Mutations in an antibody Fv directed against a DUF2493 domain-containing protein

The binder covers a target surface made of two helical stretches, the C-terminal strand and adjoining loops, where hydrophobic side chains mix with lysines and other polar residues. All structures here are computer models of the complex, and every binding outcome is predicted from them rather than measured.

Target: MKVGIVGGDSSYINIVDEILDKLIKDSGVYLFTMFSAGIKGSIHTEPSLAQQYSALRGIPCVRKEYTSLDKLIQGICKEVDYLIILNDKSQPIKRLFMSYKQTGKHGSIIEI

Starting design: VH: QVQLQQPGAELVKPGASVKLSCKASGYGAAKSIIHWVKQRPGHGLEWIGEISILYGKTNYNEKIQKKATLTADKSSSTAFMQLSSLTSEDSAVYYCARLNAENLLDVWGAGTTVTVSS VL: DILLTQSPAILSVSPGERVSFSCRASQSVLKNLHWYQQRTNGSPRLLIKYASQLESGIPSRFSGSGSGTDFTLSINSVESEDIANYYCQQSLFLPLTFGSGTKLEIK

Co-folded model of the target and the binder:
Amino acid sequence: MKVGIVGGDSSYINIVDEILDKLIKDSGVYLFTMFSAGIKGSIHTEPSLAQQYSALRGIPCVRKEYTSLDKLIQGICKEVDYLIILNDKSQPIKRLFMSYKQTGKHGSIIEI
Amino acid sequence: QVQLQQPGAELVKPGASVKLSCKASGYGAAKSIIHWVKQRPGHGLEWIGEISILYGKTNYNEKIQKKATLTADKSSSTAFMQLSSLTSEDSAVYYCARLNAENLLDVWGAGTTVTVSS
Amino acid sequence: DILLTQSPAILSVSPGERVSFSCRASQSVLKNLHWYQQRTNGSPRLLIKYASQLESGIPSRFSGSGSGTDFTLSINSVESEDIANYYCQQSLFLPLTFGSGTKLEIK
């Protein structure tokens, strides 16, 4: 089971931790892998929330880089089994949400 | 922009099945994600499930999955819900609603009143 | 499943009065709580999104507040067209769940 997290920043790590604690409790799945996606060539001042959660809880994390937003969305929809979206109401996030929802896979959307 | 059309009423016998339609029209209708909601007289609203018209992908409320089967016809932009083994407890108004990009049910059909005759 | 409990079941008020509707969640839904109006023989109508945001086309007399488990819908000056049932709904986790509803009556 691969769990993705998109949007937000490090200030949301406790909310993400709460969501994933509930997922574990409700599903009984305690062995999963974090999935982190980025745009190739982008500059980042901190690790993604998926990478931060991985470090916090000792959960494995897989990172993939994509050449465009369109390919990143397609990649997330292909790889992720559970997606947490920190919704800033931006067009990239709305596009990801609608594309992911078409897959029928589960996830959580959190307003920020 | 999207509009949802439902037939007004269905009268059915106990033990039978009924197939309810929800036709989406307007820009982006074939890409609609449709939710189904049940409302019995004197009761609140109960979520049944959701379907992607475009791909036919479904999620069900686990406690009512045995009653409902969700399908879609992409070419007509129509979602369907089949209810089986009907009893008097299935007498209700059944709404379809569209999910928007903000995770909101912002457009609703007029509802289909299903009456299961005794 | 997240249980949404609405109180009171019935509000009976005079035109122009301020009213408040309560919704309590069995566990935190953060701000992922929405309010709907349903008039007699009508479909649900989205009023308030994400606890406090007014939906386009909804009169400004409607407002919402809260976060976590406790939420309030308010009408600052009730009008006769506001006679309806009011429902809260959470969208943080599947299955989606609705509150039991509060009926607004005008004396």

H: and L: mark the binder's heavy and light chains, and residues without a prefix belong to the target. Numbering is sequential along each chain and follows no antibody scheme. Each mutant is built on, and compared with, the best design so far.

The first mutant, H:p.Tyr55Arg + H:p.Lys57Arg, alters CDR-H2, where the tyrosine rests against Gln102 and the lysine against Thr103. Following these mutations, the modelled complex is more stable, and both are carried forward. The arginines keep the same partners, while L:Asn32 gains a hydrogen bond to the Ile109 backbone. That distant bond may reflect a small shift in pose, but neither mutation can be credited alone.

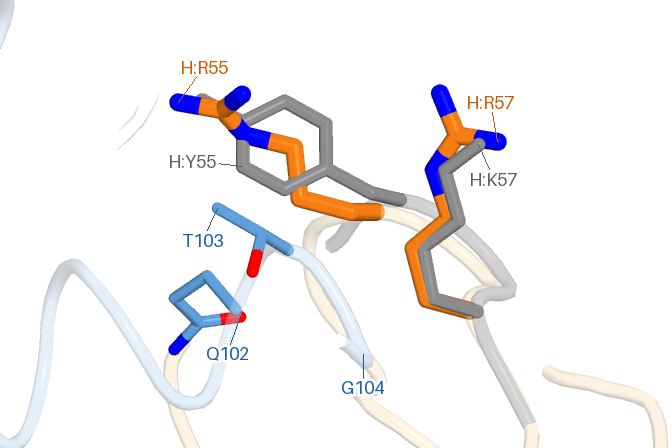
H:p.Tyr55Arg + H:p.Lys57Arg near Gln102, Thr103 and Gly104, with old side chains gray, new ones orange and target residues blue. In every panel, a dashed line is a polar contact in that particular model; a bond that most other predictions lack is treated as absent in the text.

H:p.Asn103Met replaces a CDR-H3 asparagine lying against Phe97 and Ile109. For this mutation, the model expects binding to fall sharply, and it is discarded. No reliable pose emerges, so new contacts cannot be read. Although both neighbours are hydrophobic, the longer methionine may not fit between them.

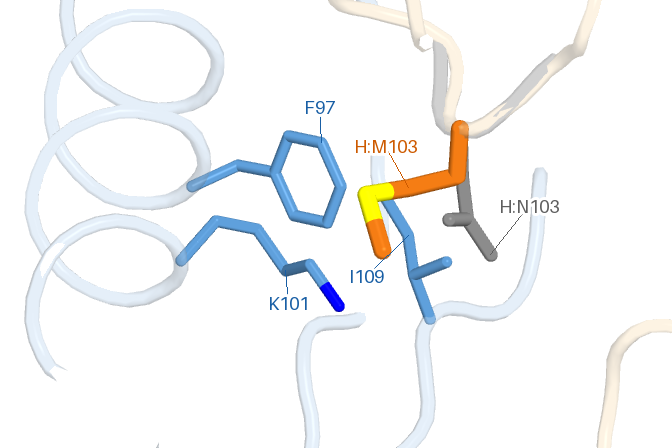
H:p.Asn103Met on the earlier pose, with Phe97, Lys101 and Ile109.

H:p.Glu50Asp + L:p.Gln53Tyr changes the glutamate that forms a salt bridge with Lys101 and the CDR-L2 glutamine that hydrogen-bonds to Glu111. The predicted effect on affinity is strongly detrimental, and the pair is dropped. The binder's placement becomes uncertain. Aspartate keeps the charge but may fall short of the lysine, and tyrosine may be too bulky to reproduce the glutamine's bond.

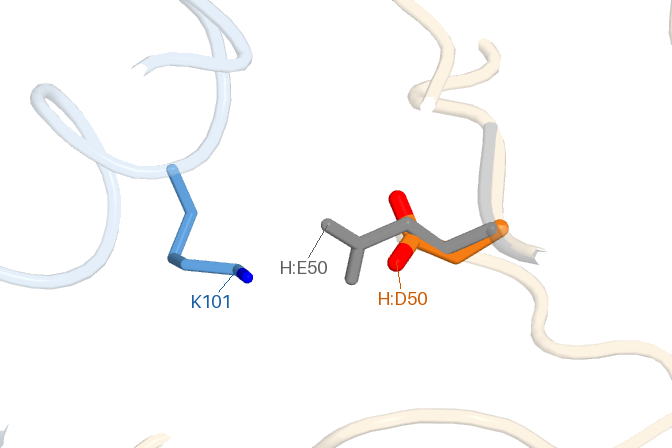
H:p.Glu50Asp on the earlier pose, with Lys101.

In H:p.Asn100Phe + L:p.Phe93Asp, the asparagine only grazes Phe97 and Met98, whereas the CDR-L3 phenylalanine lies against Ile19 and Lys22. With these mutations, the binder may well bind far less avidly in the model's estimate, and neither is kept. The complex has no dependable geometry. Putting a charge beside Ile19 could be costly, as could a large ring within CDR-H3.

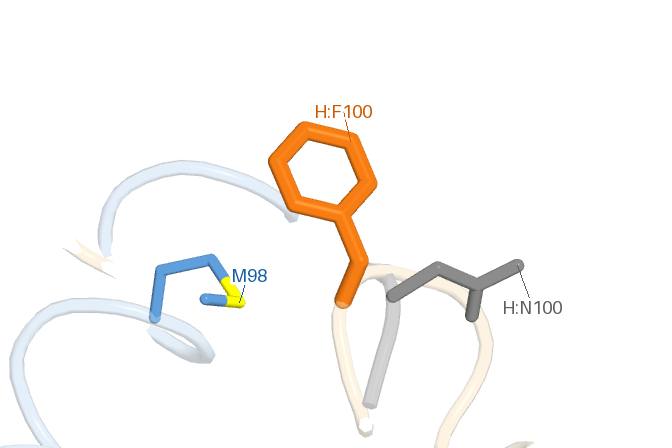
H:p.Asn100Phe on the earlier pose, with Met98.

L:p.Leu30Phe enlarges a CDR-L1 leucine that touches Ile15 and Ile19. Following this mutation, the predicted complex is more stable, giving a new best design so far. Phenylalanine retains both contacts and also reaches Glu18 and Ile110. The ring probably fills the hydrophobic patch between helix and strand more completely.

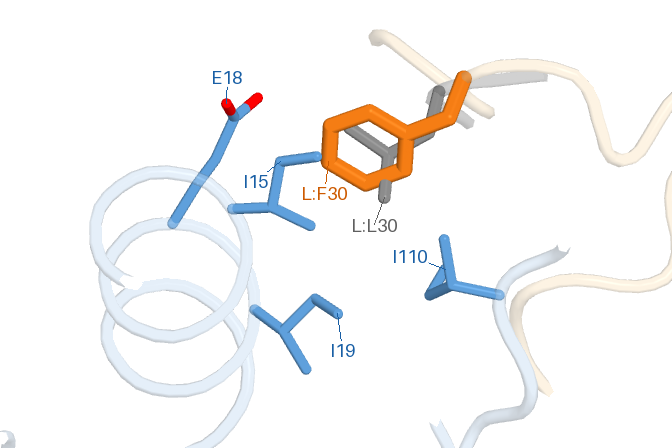
L:p.Leu30Phe with Ile15, Glu18, Ile19 and Ile110.

L:p.Phe30Trp exchanges that ring, in contact with Ile15, Glu18, Ile19 and Ile110, for a larger one. Here the model expects binding to fall steeply, so phenylalanine stays. The mutant cannot be placed with confidence, which suggests that the indole exceeds the available space.

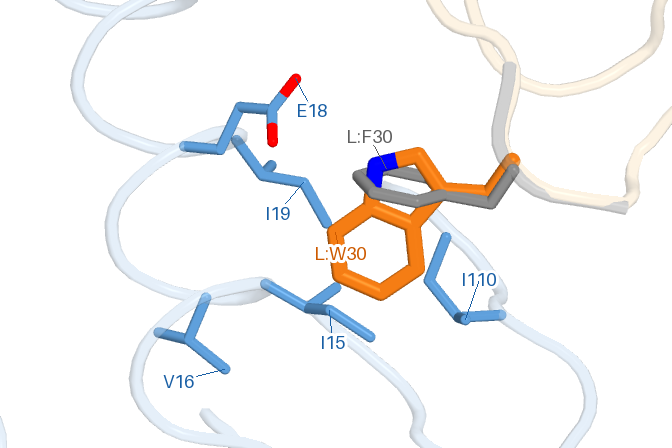
L:p.Phe30Trp on the earlier pose, with Ile15, Val16, Glu18, Ile19 and Ile110.

L:p.Gln27Tyr + L:p.Leu92Tyr replaces a glutamine resting on Lys22 and a leucine that brushes the strand from Gly107 to Ile110. The computed effect on affinity is severely detrimental, and both are set aside. No trustworthy pose is found. Either ring might crowd the interface, since light contact need not mean spare room.

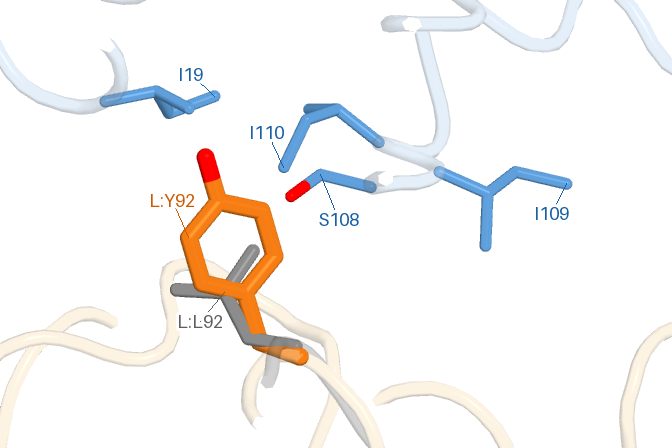
L:p.Leu92Tyr on the earlier pose, with Ile19, Ser108, Ile109 and Ile110.

L:p.Phe30Tyr + L:p.Leu92Arg alters the phenylalanine on the isoleucine patch and the same leucine beside the strand. With this pair, the binder is predicted to bind much less avidly, and the best design so far stands. The binding mode is unresolved. A hydroxyl and a charged group may both be hard to accommodate near Ile19 and Ile110, though their effects are not separated.

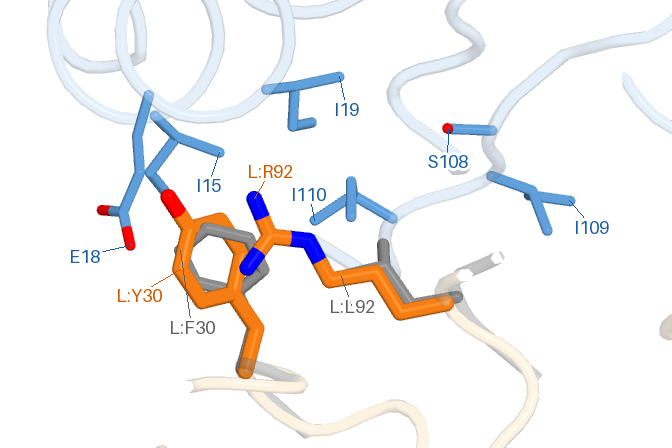
L:p.Phe30Tyr + L:p.Leu92Arg on the earlier pose, with Ile15, Glu18, Ile19 and Ser108 to Ile110.

H:p.Asn100Asp puts a charge on the CDR-H3 residue that skims Phe97 and Met98. Following this mutation, the modelled complex is about equally stable, and the asparagine is retained. Aspartate makes the same marginal contacts, probably because it has nearly the same size and shape.

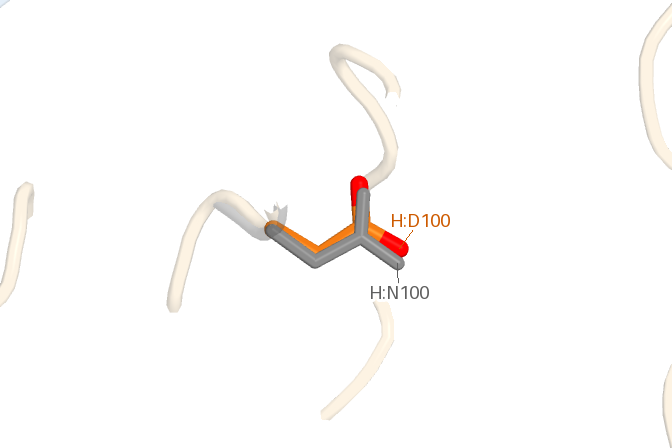
H:p.Asn100Asp, with no target residue close enough to be drawn.

H:p.Asn100Tyr places an aromatic ring at that position on the fringe of Phe97 and Met98. For this mutation, the model expects binding to fall markedly, and it is not adopted. The pose is unreliable, as it is for the mutant containing H:Phe100. Bulk here may disturb the loop that presents H:Leu99, H:Ala101 and H:Asn103.

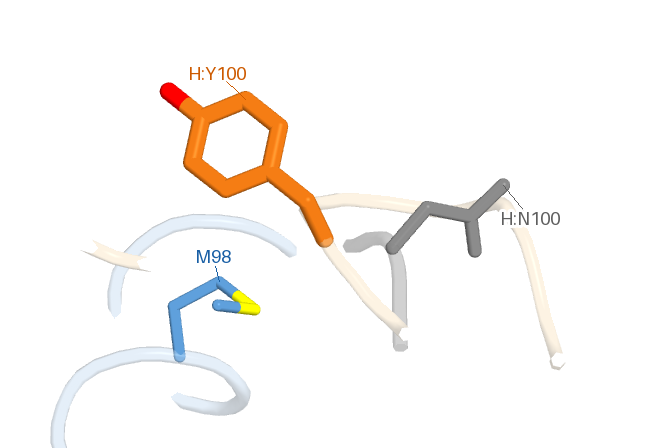
H:p.Asn100Tyr on the earlier pose, with Met98.

H:p.Ile33Val + H:p.Glu50Arg shortens a CDR-H1 isoleucine touching Lys101 and Gln102, and reverses the charge of the salt-bridge partner of Lys101. The predicted effect on affinity is heavily detrimental, and neither is kept. No convincing complex forms in the model. Repulsion between arginine and lysine is a plausible cause, although reduced packing by valine may contribute.

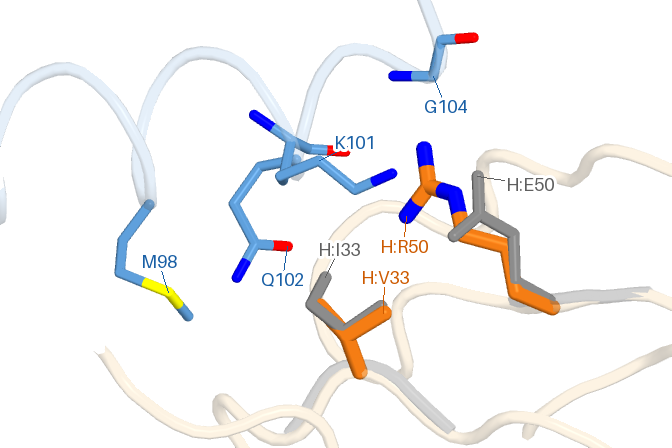
H:p.Ile33Val + H:p.Glu50Arg on the earlier pose, with Met98, Lys101, Gln102 and Gly104.

H:p.Arg55Tyr + H:p.Asn100Asp restores tyrosine where arginine lies against Gln102, and revisits the asparagine at the edge of Phe97 and Met98. With these mutations, the model suggests the binder may well bind more avidly, and both are carried forward. Each new residue keeps its predecessor's partners, while H:Ser52 loses its packing against Gln102, so the contacts do not explain the gain. Because H:Asp100 alone is about neutral, the tyrosine probably matters more, perhaps by offering the glutamine a flat, uncharged face.

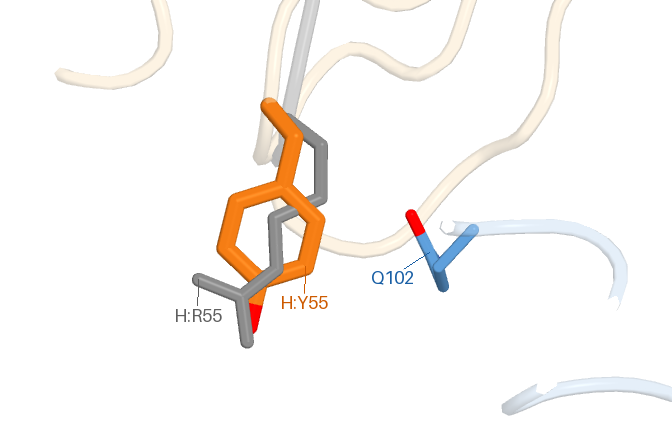
H:p.Arg55Tyr with Gln102.

L:p.Leu92Asn + L:p.Leu94Ile changes two CDR-L3 leucines, the first now hydrogen-bonded through its backbone to Ser108 and the second resting on His106. Following these mutations, the predicted complex is far less stable, and both leucines stay. The orientation of the binder is uncertain. A backbone bond needs no particular side chain, but a polar asparagine or a beta-branched isoleucine could reshape the loop that makes it.

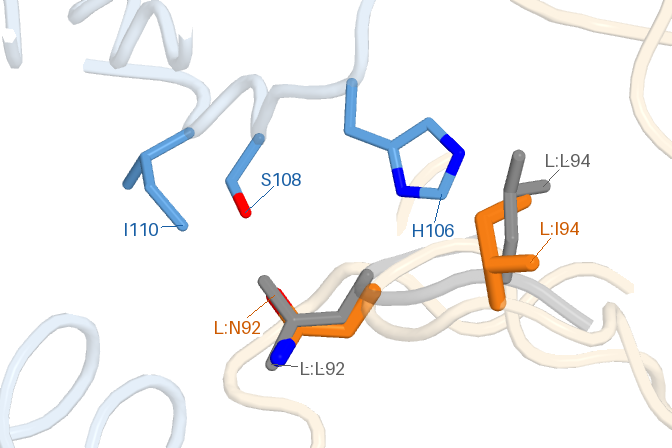
L:p.Leu92Asn + L:p.Leu94Ile on the earlier pose, with His106, Ser108 and Ile110.

H:p.Glu50Gln + L:p.Asn32Ile replaces the glutamate paired with Lys101 and the asparagine bonded to the Ile109 backbone. For this pair, the model expects binding to fall greatly, and the mutant is dropped. It yields no credible pose. Glutamine cannot form a salt bridge and the isoleucine side chain cannot hydrogen-bond, so either loss, or both, may be responsible.

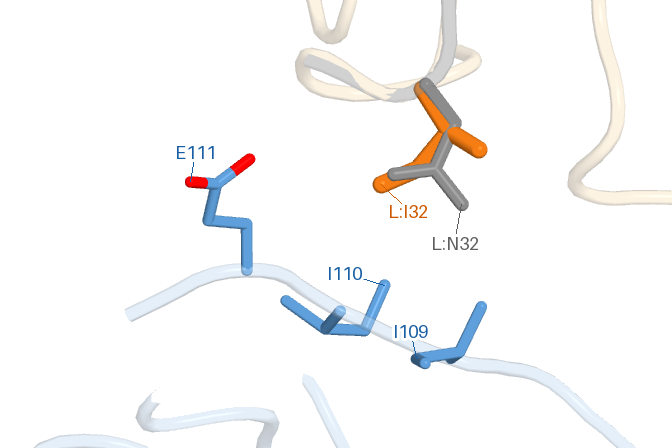
L:p.Asn32Ile on the earlier pose, with Ile109, Ile110 and Glu111.

H:p.Lys31Asp + H:p.Arg57Gln changes a CDR-H1 lysine whose backbone hydrogen-bonds to Gln102 and the arginine lying on Thr103. The predicted effect on affinity is beneficial, and this becomes the best design so far. Both interactions persist and L:Phe30 loses contact with Ile19, so the contacts leave the gain unexplained. A less positive binder may better suit the helix bearing Lys94 and Lys101, but neither mutation is tested alone.

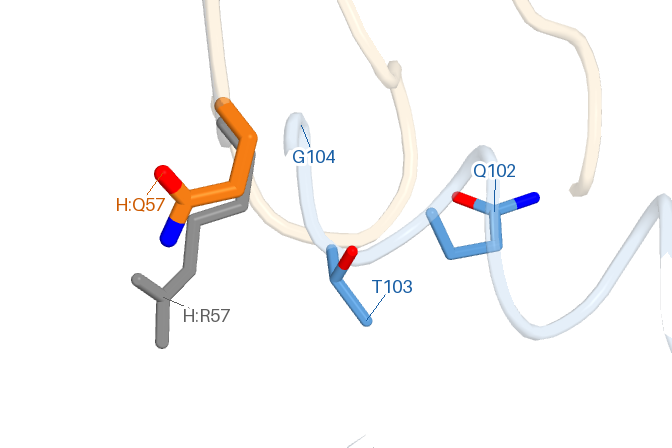
H:p.Arg57Gln with Gln102, Thr103 and Gly104.

H:p.Leu99Glu introduces an acid where a CDR-H3 leucine lies against Phe97 and Lys101. With this mutation, the binder is expected to bind less avidly, and leucine is retained. Glutamate still touches Lys101 and forms a salt bridge with it, but loses Phe97. The hydrophobic contact is probably worth more than a second acid for a lysine already paired with H:Glu50.

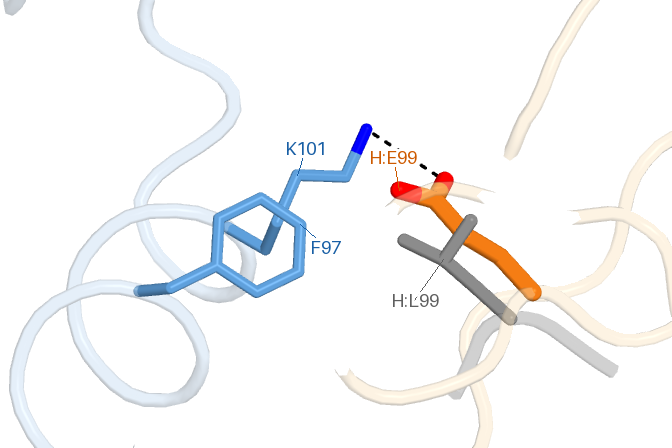
H:p.Leu99Glu with Phe97 and Lys101.

The best design overall differs from the start by H:p.Lys31Asp + H:p.Lys57Gln + H:p.Asn100Asp + L:p.Leu30Phe. It is predicted to bind far better than the starting design, and its interface is modelled with confidence.

Final design: VH: QVQLQQPGAELVKPGASVKLSCKASGYGAADSIIHWVKQRPGHGLEWIGEISILYGQTNYNEKIQKKATLTADKSSSTAFMQLSSLTSEDSAVYYCARLDAENLLDVWGAGTTVTVSS VL: DILLTQSPAILSVSPGERVSFSCRASQSVFKNLHWYQQRTNGSPRLLIKYASQLESGIPSRFSGSGSGTDFTLSINSVESEDIANYYCQQSLFLPLTFGSGTKLEIK

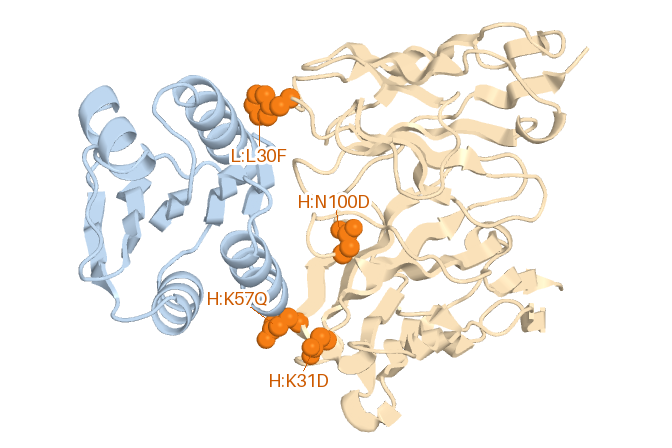
The whole final complex, with the target pale blue, the binder pale orange and side chains that differ from the start as orange spheres.

On the helix around Lys101, the predictions favor H:Glu50 as the acidic partner, flanked by hydrophobic H:Ile33 and H:Leu99, with compact H:Asn103 against Phe97 and Ile109. Every mutant that changes H:Glu50 does much worse, although each carries another mutation. Gln102 is met by H:Ser52, H:Tyr55 and the H:Asp31 backbone, and the following loop by polar H:Gln57 and H:Asn59. Position H:100 accepts a small asparagine or aspartate.

On the light-chain side, the predictions favor phenylalanine at L:30 for the patch around Ile15 and Ile110, and retention of L:Phe93, L:Leu92 and L:Leu94. They also favor keeping hydrogen bonds from L:Asn32 to the strand backbone and from L:Gln53 to Lys89 and Glu111, though these residues and the CDR-L3 trio are varied only in pairs of mutations. They argue against tryptophan at L:30, aromatic bulk at H:100, methionine at H:103 and trading the Phe97 contact for an extra salt bridge.